The target is the ribosomal processing cysteine protease Prp from Eubacteriales, or possibly one domain of it.

Target sequence: MIHTVVFRDQEDRVRGFHISGHAGYGQAGEDVVCAAVSMLAINTANAIERLAEDRFSMTADDEKGDMLYSVEGIPSREASLLLEALVLGLEGMADDENYAEYIDLTFQEV

Starting binder sequence: QSKRNFESREDWKKAMKEYLEELEEEYEELLEEVNSDDFSAFSAPPGMDSETYREALKIFLTYALSAIRALLEQLD

This is the structural model for those sequences.
């Protein structure tokens, strides 16, 4: 099971995300879904770096398939839009009957 | 990228739109290649076999393109 957690603040702004589970020890479908989720997350982080002025922290462990990302302070309009796009992608995967058994998506207040 | 190029909402929207359009084109081309019989051009990351990588790319590109297109629609 790939666990995706999206962090929202009190004003419902996306502040970051955490992707966890494991890589290299899962079933083949789980490995594929883990790779796809990681690609979505990395794409989002790169877009924010290119198009937004936000400072951020990111840690990743490729062997464990773990990634923690957060924007410092109140997210800019650019970062907020790009993070909401990530949420749309994750929701799409988690709602897809072919992938729903391999991924969950939860929201946590920060 | 210059953090001051966005003196107006129109400048900001133009920069975001150009980035997303470029990315959409690149991902559409990659998705076409990934779906073709000639998909052999990419080295998978260490620890991942080619079939897993190909399948993951298909999923990623499908949902990434969907998100890009939704964002482009918001920017119109």
């Amino acid at each position: 099971m790939i666990h995706t957690v999206v962090f929202r603040d009190q004003e419902d702004r996306v502040r970051g995300f955490h992707i966890s589970g494991h890589a290299g020890y899962g079933q083949a479908g789980e490995d594929v879904v883990c790779a796809a989720v990681s690609m979505l997350a990395i794409n989002t982080a790169n877009a924010i770096e290119r198009l937004a002025e936000d400072r951020f922290s990111m840690t990743a462990d490729d062997e464990k398939g773990d990634m923690l990302y957060s924007v410092e302070g109140i997210p800019s309009r650019e970062a907020s839009l790009l993070l909401e796009a990530l949420v749309l992608g994750l929701e799409g995967m988690a709602d897809d009957e072919n992938y729903a058994e391999y991924i969950d998506l939860t929201f946590q207040e920060v | 990228q210059s953090k001051r190029n966005f003196e107006s909402r129109e400048d900001w929207k133009k920069a975001m739109k150009e980035y997303l359009e470029e990315l959409e084109e690149e991902y559409e081309e990659l998705l076409e290649e990934v779906n073709s019989d000639d998909f052999s051009a990419f080295s998978a990351p260490p620890g991942m076999d080619s079939e897993t990588y190909r399948e993951a790319l298909k999923i990623f590109l499908t949902y990434a393109l969907s998100a890009i297109r939704a964002l482009l629609e918001q920017l119109d």

The starting design is a 76-residue minibinder with two main helices joined by a long loop. It has no reliably defined position on the target, so no initial contacts can be assigned. All structures and binding effects described here, however plausible, are computed rather than measured. Each variant carries one binder mutation and is compared with the working design, the best sequence up to that point, which is initially the starting design.

## Variant 1: Tyr63Asp

Carrying Tyr63Asp, the binder is predicted to bind less well than the working design. The mutation replaces a large aromatic side chain in the second helix with a short, negatively charged one. Neither version docks in a dependable way, so contacts cannot explain the decline. Tyr63 is retained.

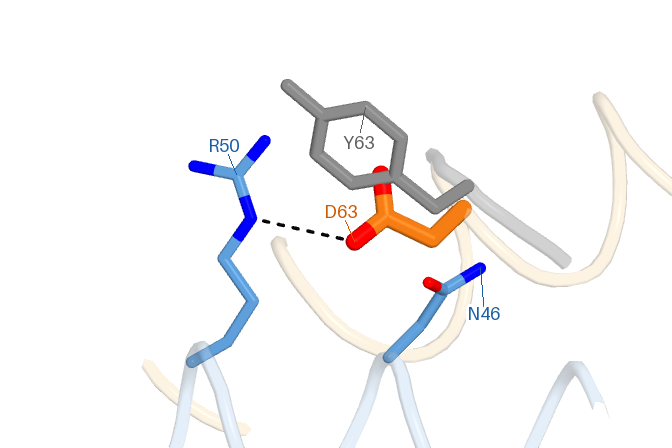
Tyr63Asp near target Asn46 and Arg50, with the old binder laid onto the new pose, the old side chain in gray, the new one in orange and target residues in blue. In every panel, a dashed line is a polar contact in that particular model; the discussion ignores those that don't recur across predictions.

## Variant 2: Tyr53Ile

Tyr53Ile leaves predicted binding about as it is. This second-helix position loses its ring and hydroxyl in exchange for a branched aliphatic group. The binder's placement is uncertain with either side chain, and the mutation is not kept.

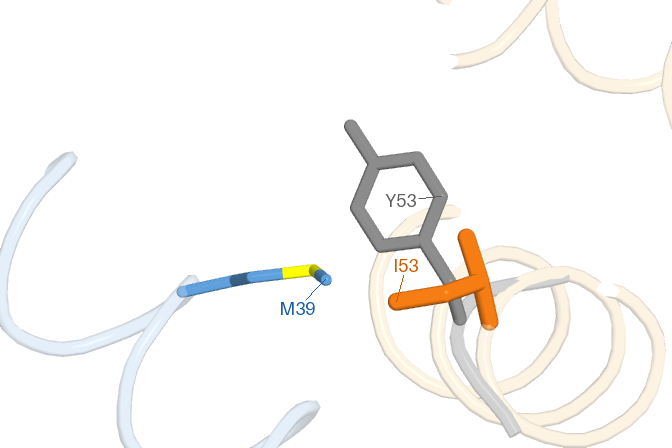
Tyr53Ile shown with target Met39.

## Variant 3: Glu22Ile

For Glu22Ile, predicted affinity is essentially flat. An acidic residue in the first helix becomes hydrophobic, but the added nonpolar surface does not bring the binder to a defined position. The working design keeps Glu22.

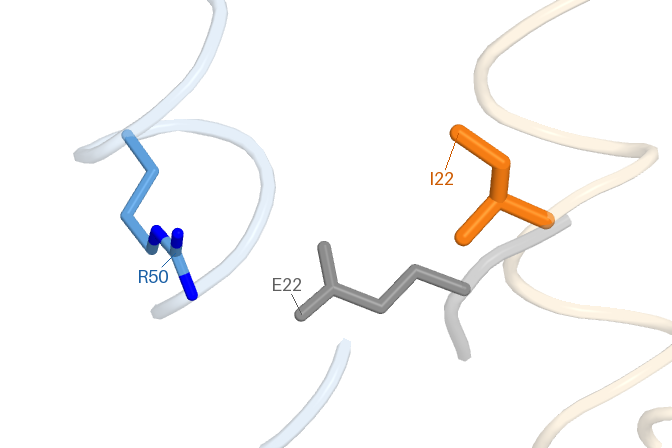
Glu22Ile shown with target Arg50.

## Variant 4: Thr52Met

After Thr52Met, modelled binding moves neither up nor down to any clear degree. Where the threonine had no assignable partner, the methionine, early in the second helix, rests against target Asp31 and Val32. Its long, flexible side chain is a reasonable match for the valine, but the contact brings no evident advantage, and Thr52 stays.

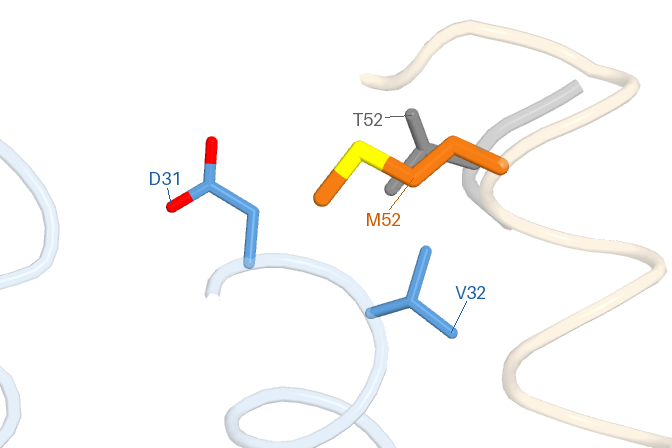
Thr52Met shown with target Asp31 and Val32.

## Variant 5: Gln74Glu

Gln74Glu is predicted to do little to binding. The mutation adds a negative charge near the end of the second helix with almost no change in size. The glutamine's contacts were undefined, and the glutamate makes no persistent contact with the target, which may be why the charge is tolerated. It is not carried forward.

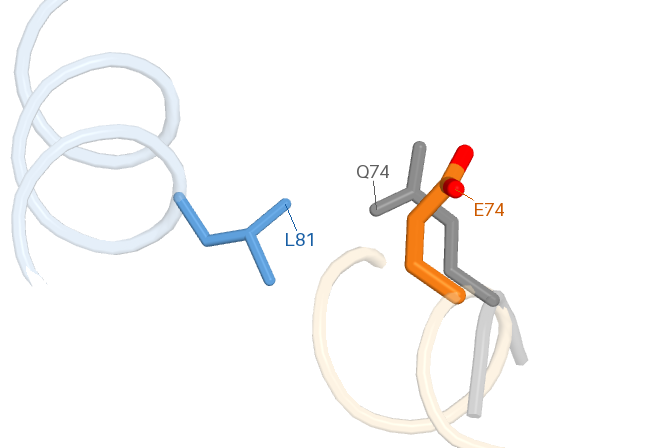
Gln74Glu shown with target Leu81.

## Variant 6: Ala15Leu

With the mutation Ala15Leu, the computed outcome is no appreciable change in binding. Leucine adds hydrophobic bulk to the first helix, yet the binder's orientation remains as unresolved as it is with alanine. The working design is unchanged.

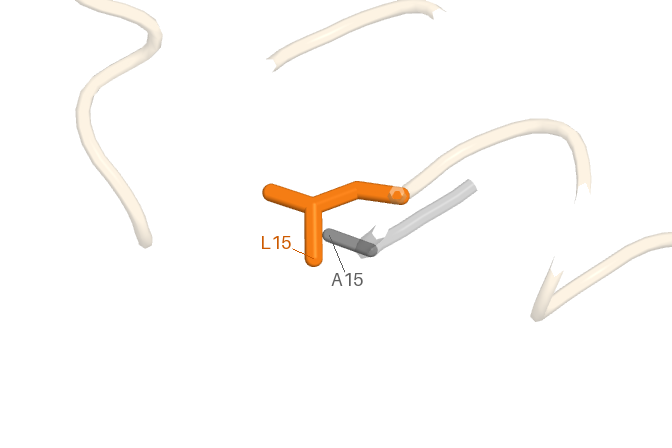
Ala15Leu, with no target residue close enough to be drawn.

## Variant 7: Tyr53Asn

Carrying Tyr53Asn, the binder is about equal to the working design in predicted binding. No trustworthy contacts emerge before or after the mutation. A small polar amide thus fares much like isoleucine and tyrosine, suggesting that the chemistry at position 53 is not what limits this design. Tyr53 remains.

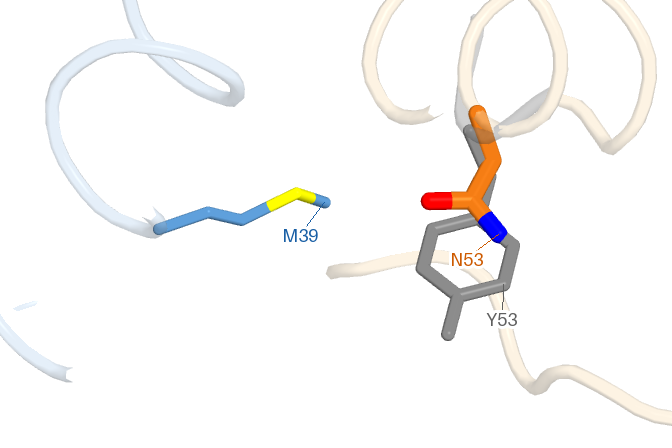
Tyr53Asn shown with target Met39.

## Variant 8: Leu71Asn

Leu71Asn leaves modelled binding roughly where it was. It puts a polar residue in place of a hydrophobic one late in the second helix. Because neither binder settles on the target, the result says little about what this position would need in a well-formed interface. Leu71 is kept.

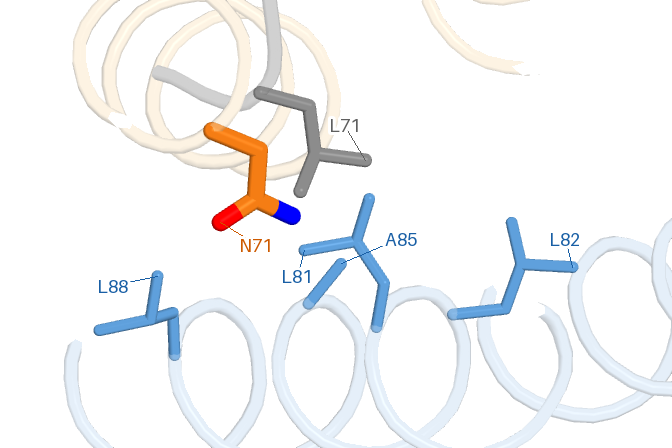
Leu71Asn shown with target Leu81, Leu82, Ala85 and Leu88.

## Variant 9: Phe60Leu

For Phe60Leu, predicted affinity is down. The side chain, midway along the second helix, stays hydrophobic but becomes smaller and loses its flat ring. That surface may be useful for packing, although docking is too uncertain in both versions to identify a lost contact. The working design keeps Phe60.

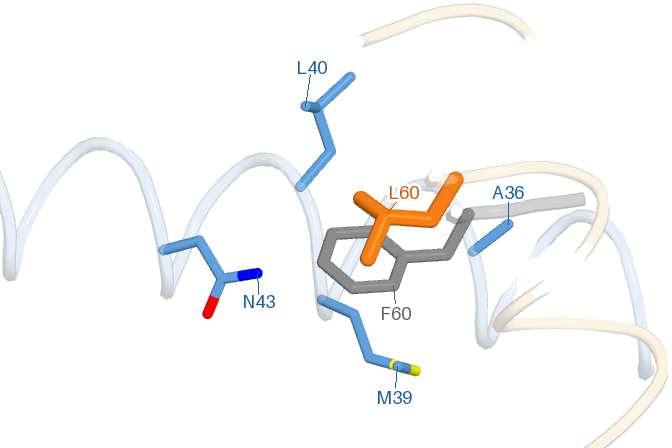
Phe60Leu shown with target Ala36, Met39, Leu40 and Asn43.

## Variant 10: Tyr27Asn

After Tyr27Asn, computed binding holds approximately level. Asparagine can still form hydrogen bonds from this first-helix position, but it has much less reach and nonpolar area than tyrosine. The binder lacks a well-defined placement in either case, and the mutation is not adopted.

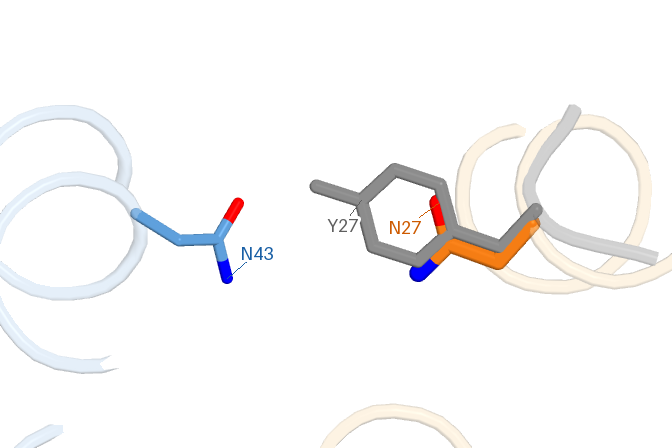
Tyr27Asn shown with target Asn43.

## Variant 11: Tyr63Ser

Tyr63Ser is predicted to have little effect on binding. The tyrosine had no assignable contacts, and the serine only grazes target Leu40, Gly89 and Met93. Since serine is tolerated where aspartate was not, the earlier decline may reflect the negative charge more than the loss of the ring. Tyr63 stays in place.

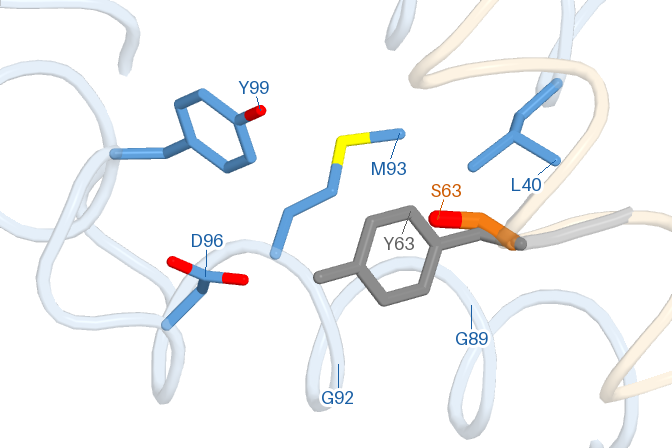
Tyr63Ser shown with target Leu40, Gly89, Gly92, Met93, Asp96 and Tyr99.

## Variant 12: Ala64Val

With the mutation Ala64Val, the predicted outcome is a large improvement in binding. The alanine belonged to a binder with no settled position, whereas the valine packs against Leu40 on a target helix. Valine adds two methyl groups close to the backbone of the binder's second helix. These plausibly fill space beside the leucine that alanine cannot reach, helping to fix the helix in one orientation. This variant becomes the working design.

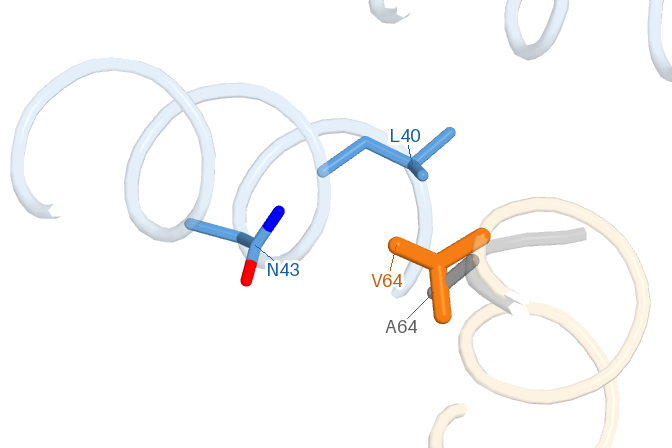
Ala64Val shown with target Leu40 and Asn43.

## Variant 13: Met16Gln

Carrying Met16Gln, the binder is severely impaired in predicted binding relative to the new working design. Met16, in the first helix, lies against target Leu51, Glu78, Leu81 and Leu82. With glutamine there, the binder no longer has a reliable position on the target.

The two side chains are similar in length, so polarity is the likely cause. An amide is costly to bury among leucines, which offer it no side-chain hydrogen bonds, while methionine can adapt to their nonpolar surface. Met16 is retained.

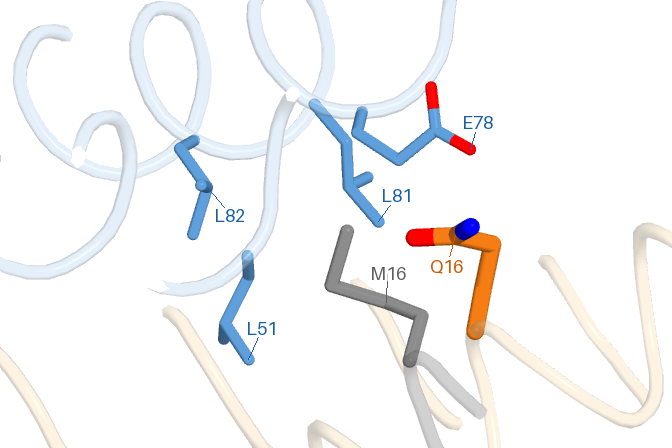
Met16Gln shown with target Leu51, Glu78, Leu81 and Leu82.

## Variant 14: Leu23Gln

Leu23Gln strengthens predicted binding to the target. Both the leucine and the glutamine, in the first helix, make only marginal contact with target Asn43. Elsewhere, binder Tyr19 loses its packing against target Arg50.

These contacts do not explain the gain. An amide may suit the surroundings of a polar asparagine better than a leucine does, but no new hydrogen bond appears. The mutation joins Ala64Val in the working design.

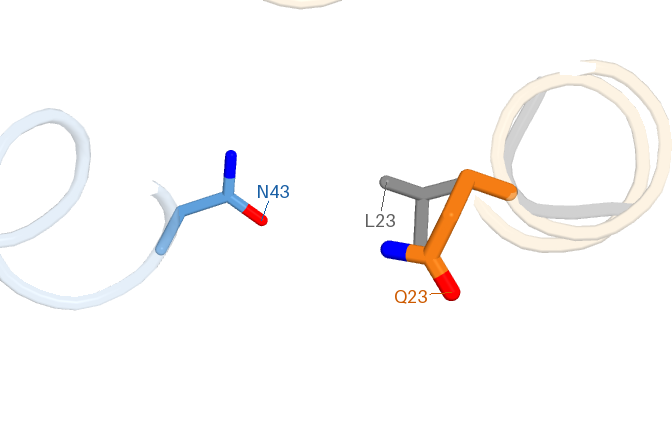
Leu23Gln shown with target Asn43.

## Variant 15: Tyr27Phe

For Tyr27Phe, predicted affinity is about flat. Tyr27 both packs against target Asn43 and forms a hydrogen bond with it; phenylalanine preserves the packing but lacks the hydroxyl for the bond. Binder Arg9 also comes close to the like-charged target Arg77.

The hydrogen bond appears to contribute little, perhaps because water can satisfy the same groups. Asparagine was also tolerated here, although in a design without a defined placement. The working design keeps Tyr27.

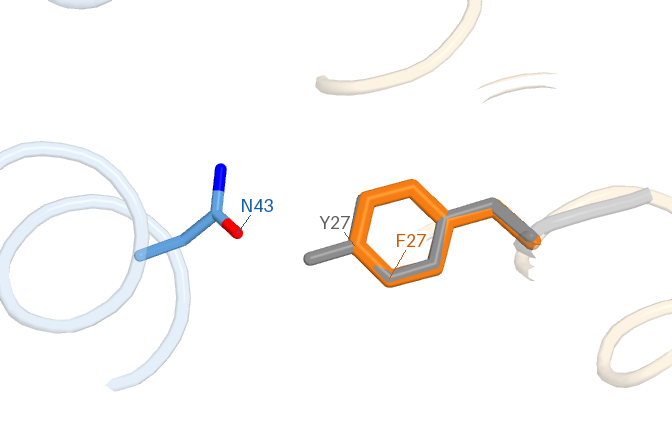
Tyr27Phe shown with target Asn43.

## Variant 16: Trp12Phe

After Trp12Phe, modelled binding moves downward. Tryptophan and phenylalanine, early in the first helix, pack against the same target residues: Arg77, Glu78 and Leu81. In the variant, binder Tyr19 also regains its contact with target Arg50, and binder Glu22 forms a salt bridge with that arginine.

The decline comes despite these additions. A likely reason is that the larger indole ring covers the leucine and the nonpolar stems of the charged residues more fully than a phenyl ring can. Trp12 is retained.

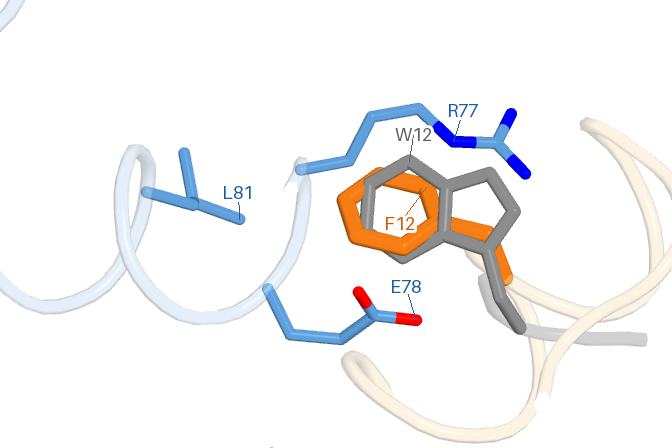
Trp12Phe shown with target Arg77, Glu78 and Leu81.

## Variant 17: Ala56Ser

Ala56Ser is predicted to reduce binding sharply. Ala56, in the second helix, fits against target Val32, Ala35, Ala36 and Met39. Serine keeps the contacts with Val32 and Ala35 but loses those with Ala36 and Met39. Binder Ile59 gains a contact with target Val32, and binder Arg9 approaches target Arg77, a potentially repulsive pairing.

The helices meet closely here across a nonpolar surface. A hydroxyl probably pays for shedding water without finding a good partner, and may shift the packing around it. The mutation is not kept.

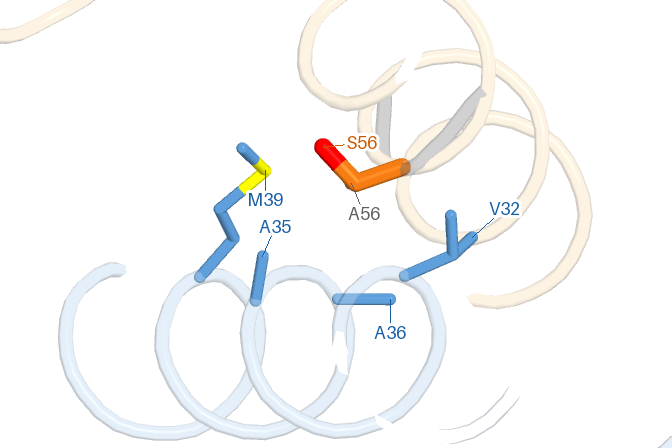
Ala56Ser shown with target Val32, Ala35, Ala36 and Met39.

## The final design

The best design overall carries Ala64Val and Leu23Gln. It is predicted to bind far better than the starting design, and its modelled interface is well defined.

Final binder sequence: QSKRNFESREDWKKAMKEYLEEQEEEYEELLEEVNSDDFSAFSAPPGMDSETYREALKIFLTYVLSAIRALLEQLD

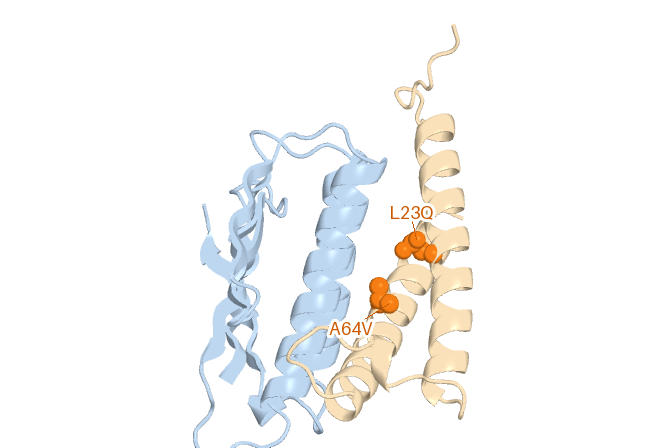
The final complex, with the target in pale blue, the binder in pale orange and the side chains at the Leu23Gln and Ala64Val mutations as orange spheres.

## What the target wants from a binder

The predictions favor a binder that lays both helices across the target's largely hydrophobic helical face. In the second helix, they favor a small nonpolar residue at position 56, against target Val32, Ala35, Ala36 and Met39, and the somewhat larger valine at position 64, against target Leu40. Between them, binder Phe60 covers target Met39, Leu40 and Asn43. Binder Tyr63 packs against target Gly92, Met93 and Tyr99 and hydrogen-bonds to Asp96, whose charge could help explain why aspartate fares poorly at position 63.

In the first helix, the predictions favor a flexible hydrophobic side chain at position 16, among target Leu51, Leu81 and Leu82, and a broad aromatic ring at position 12, over target Arg77, Glu78 and Leu81. Near target Asn43, glutamine is preferred to leucine at position 23, while the hydroxyl of binder Tyr27 appears dispensable.

Other contacts extend the modelled interface. The backbone of binder Phe6 and Glu7 hydrogen-bonds to target Arg77, binder Tyr19 rests on target Ala47 and Leu51, and binder Ala67, Leu71 and Leu75 cover the patch formed by target Leu81 and Ala85. Positions 52, 53, 60, 63 and 71 were varied only before the working design had a defined placement, so their preferences are less certain.

The predictions argue most strongly against polar substitutions at binder positions 16 and 56, even ones of similar size. They also disfavor shrinking the aromatic side chains at 12 and 60 or placing aspartate at 63. Overall, they favor close, well-matched nonpolar packing, and an added salt bridge need not make up for a poorer fit.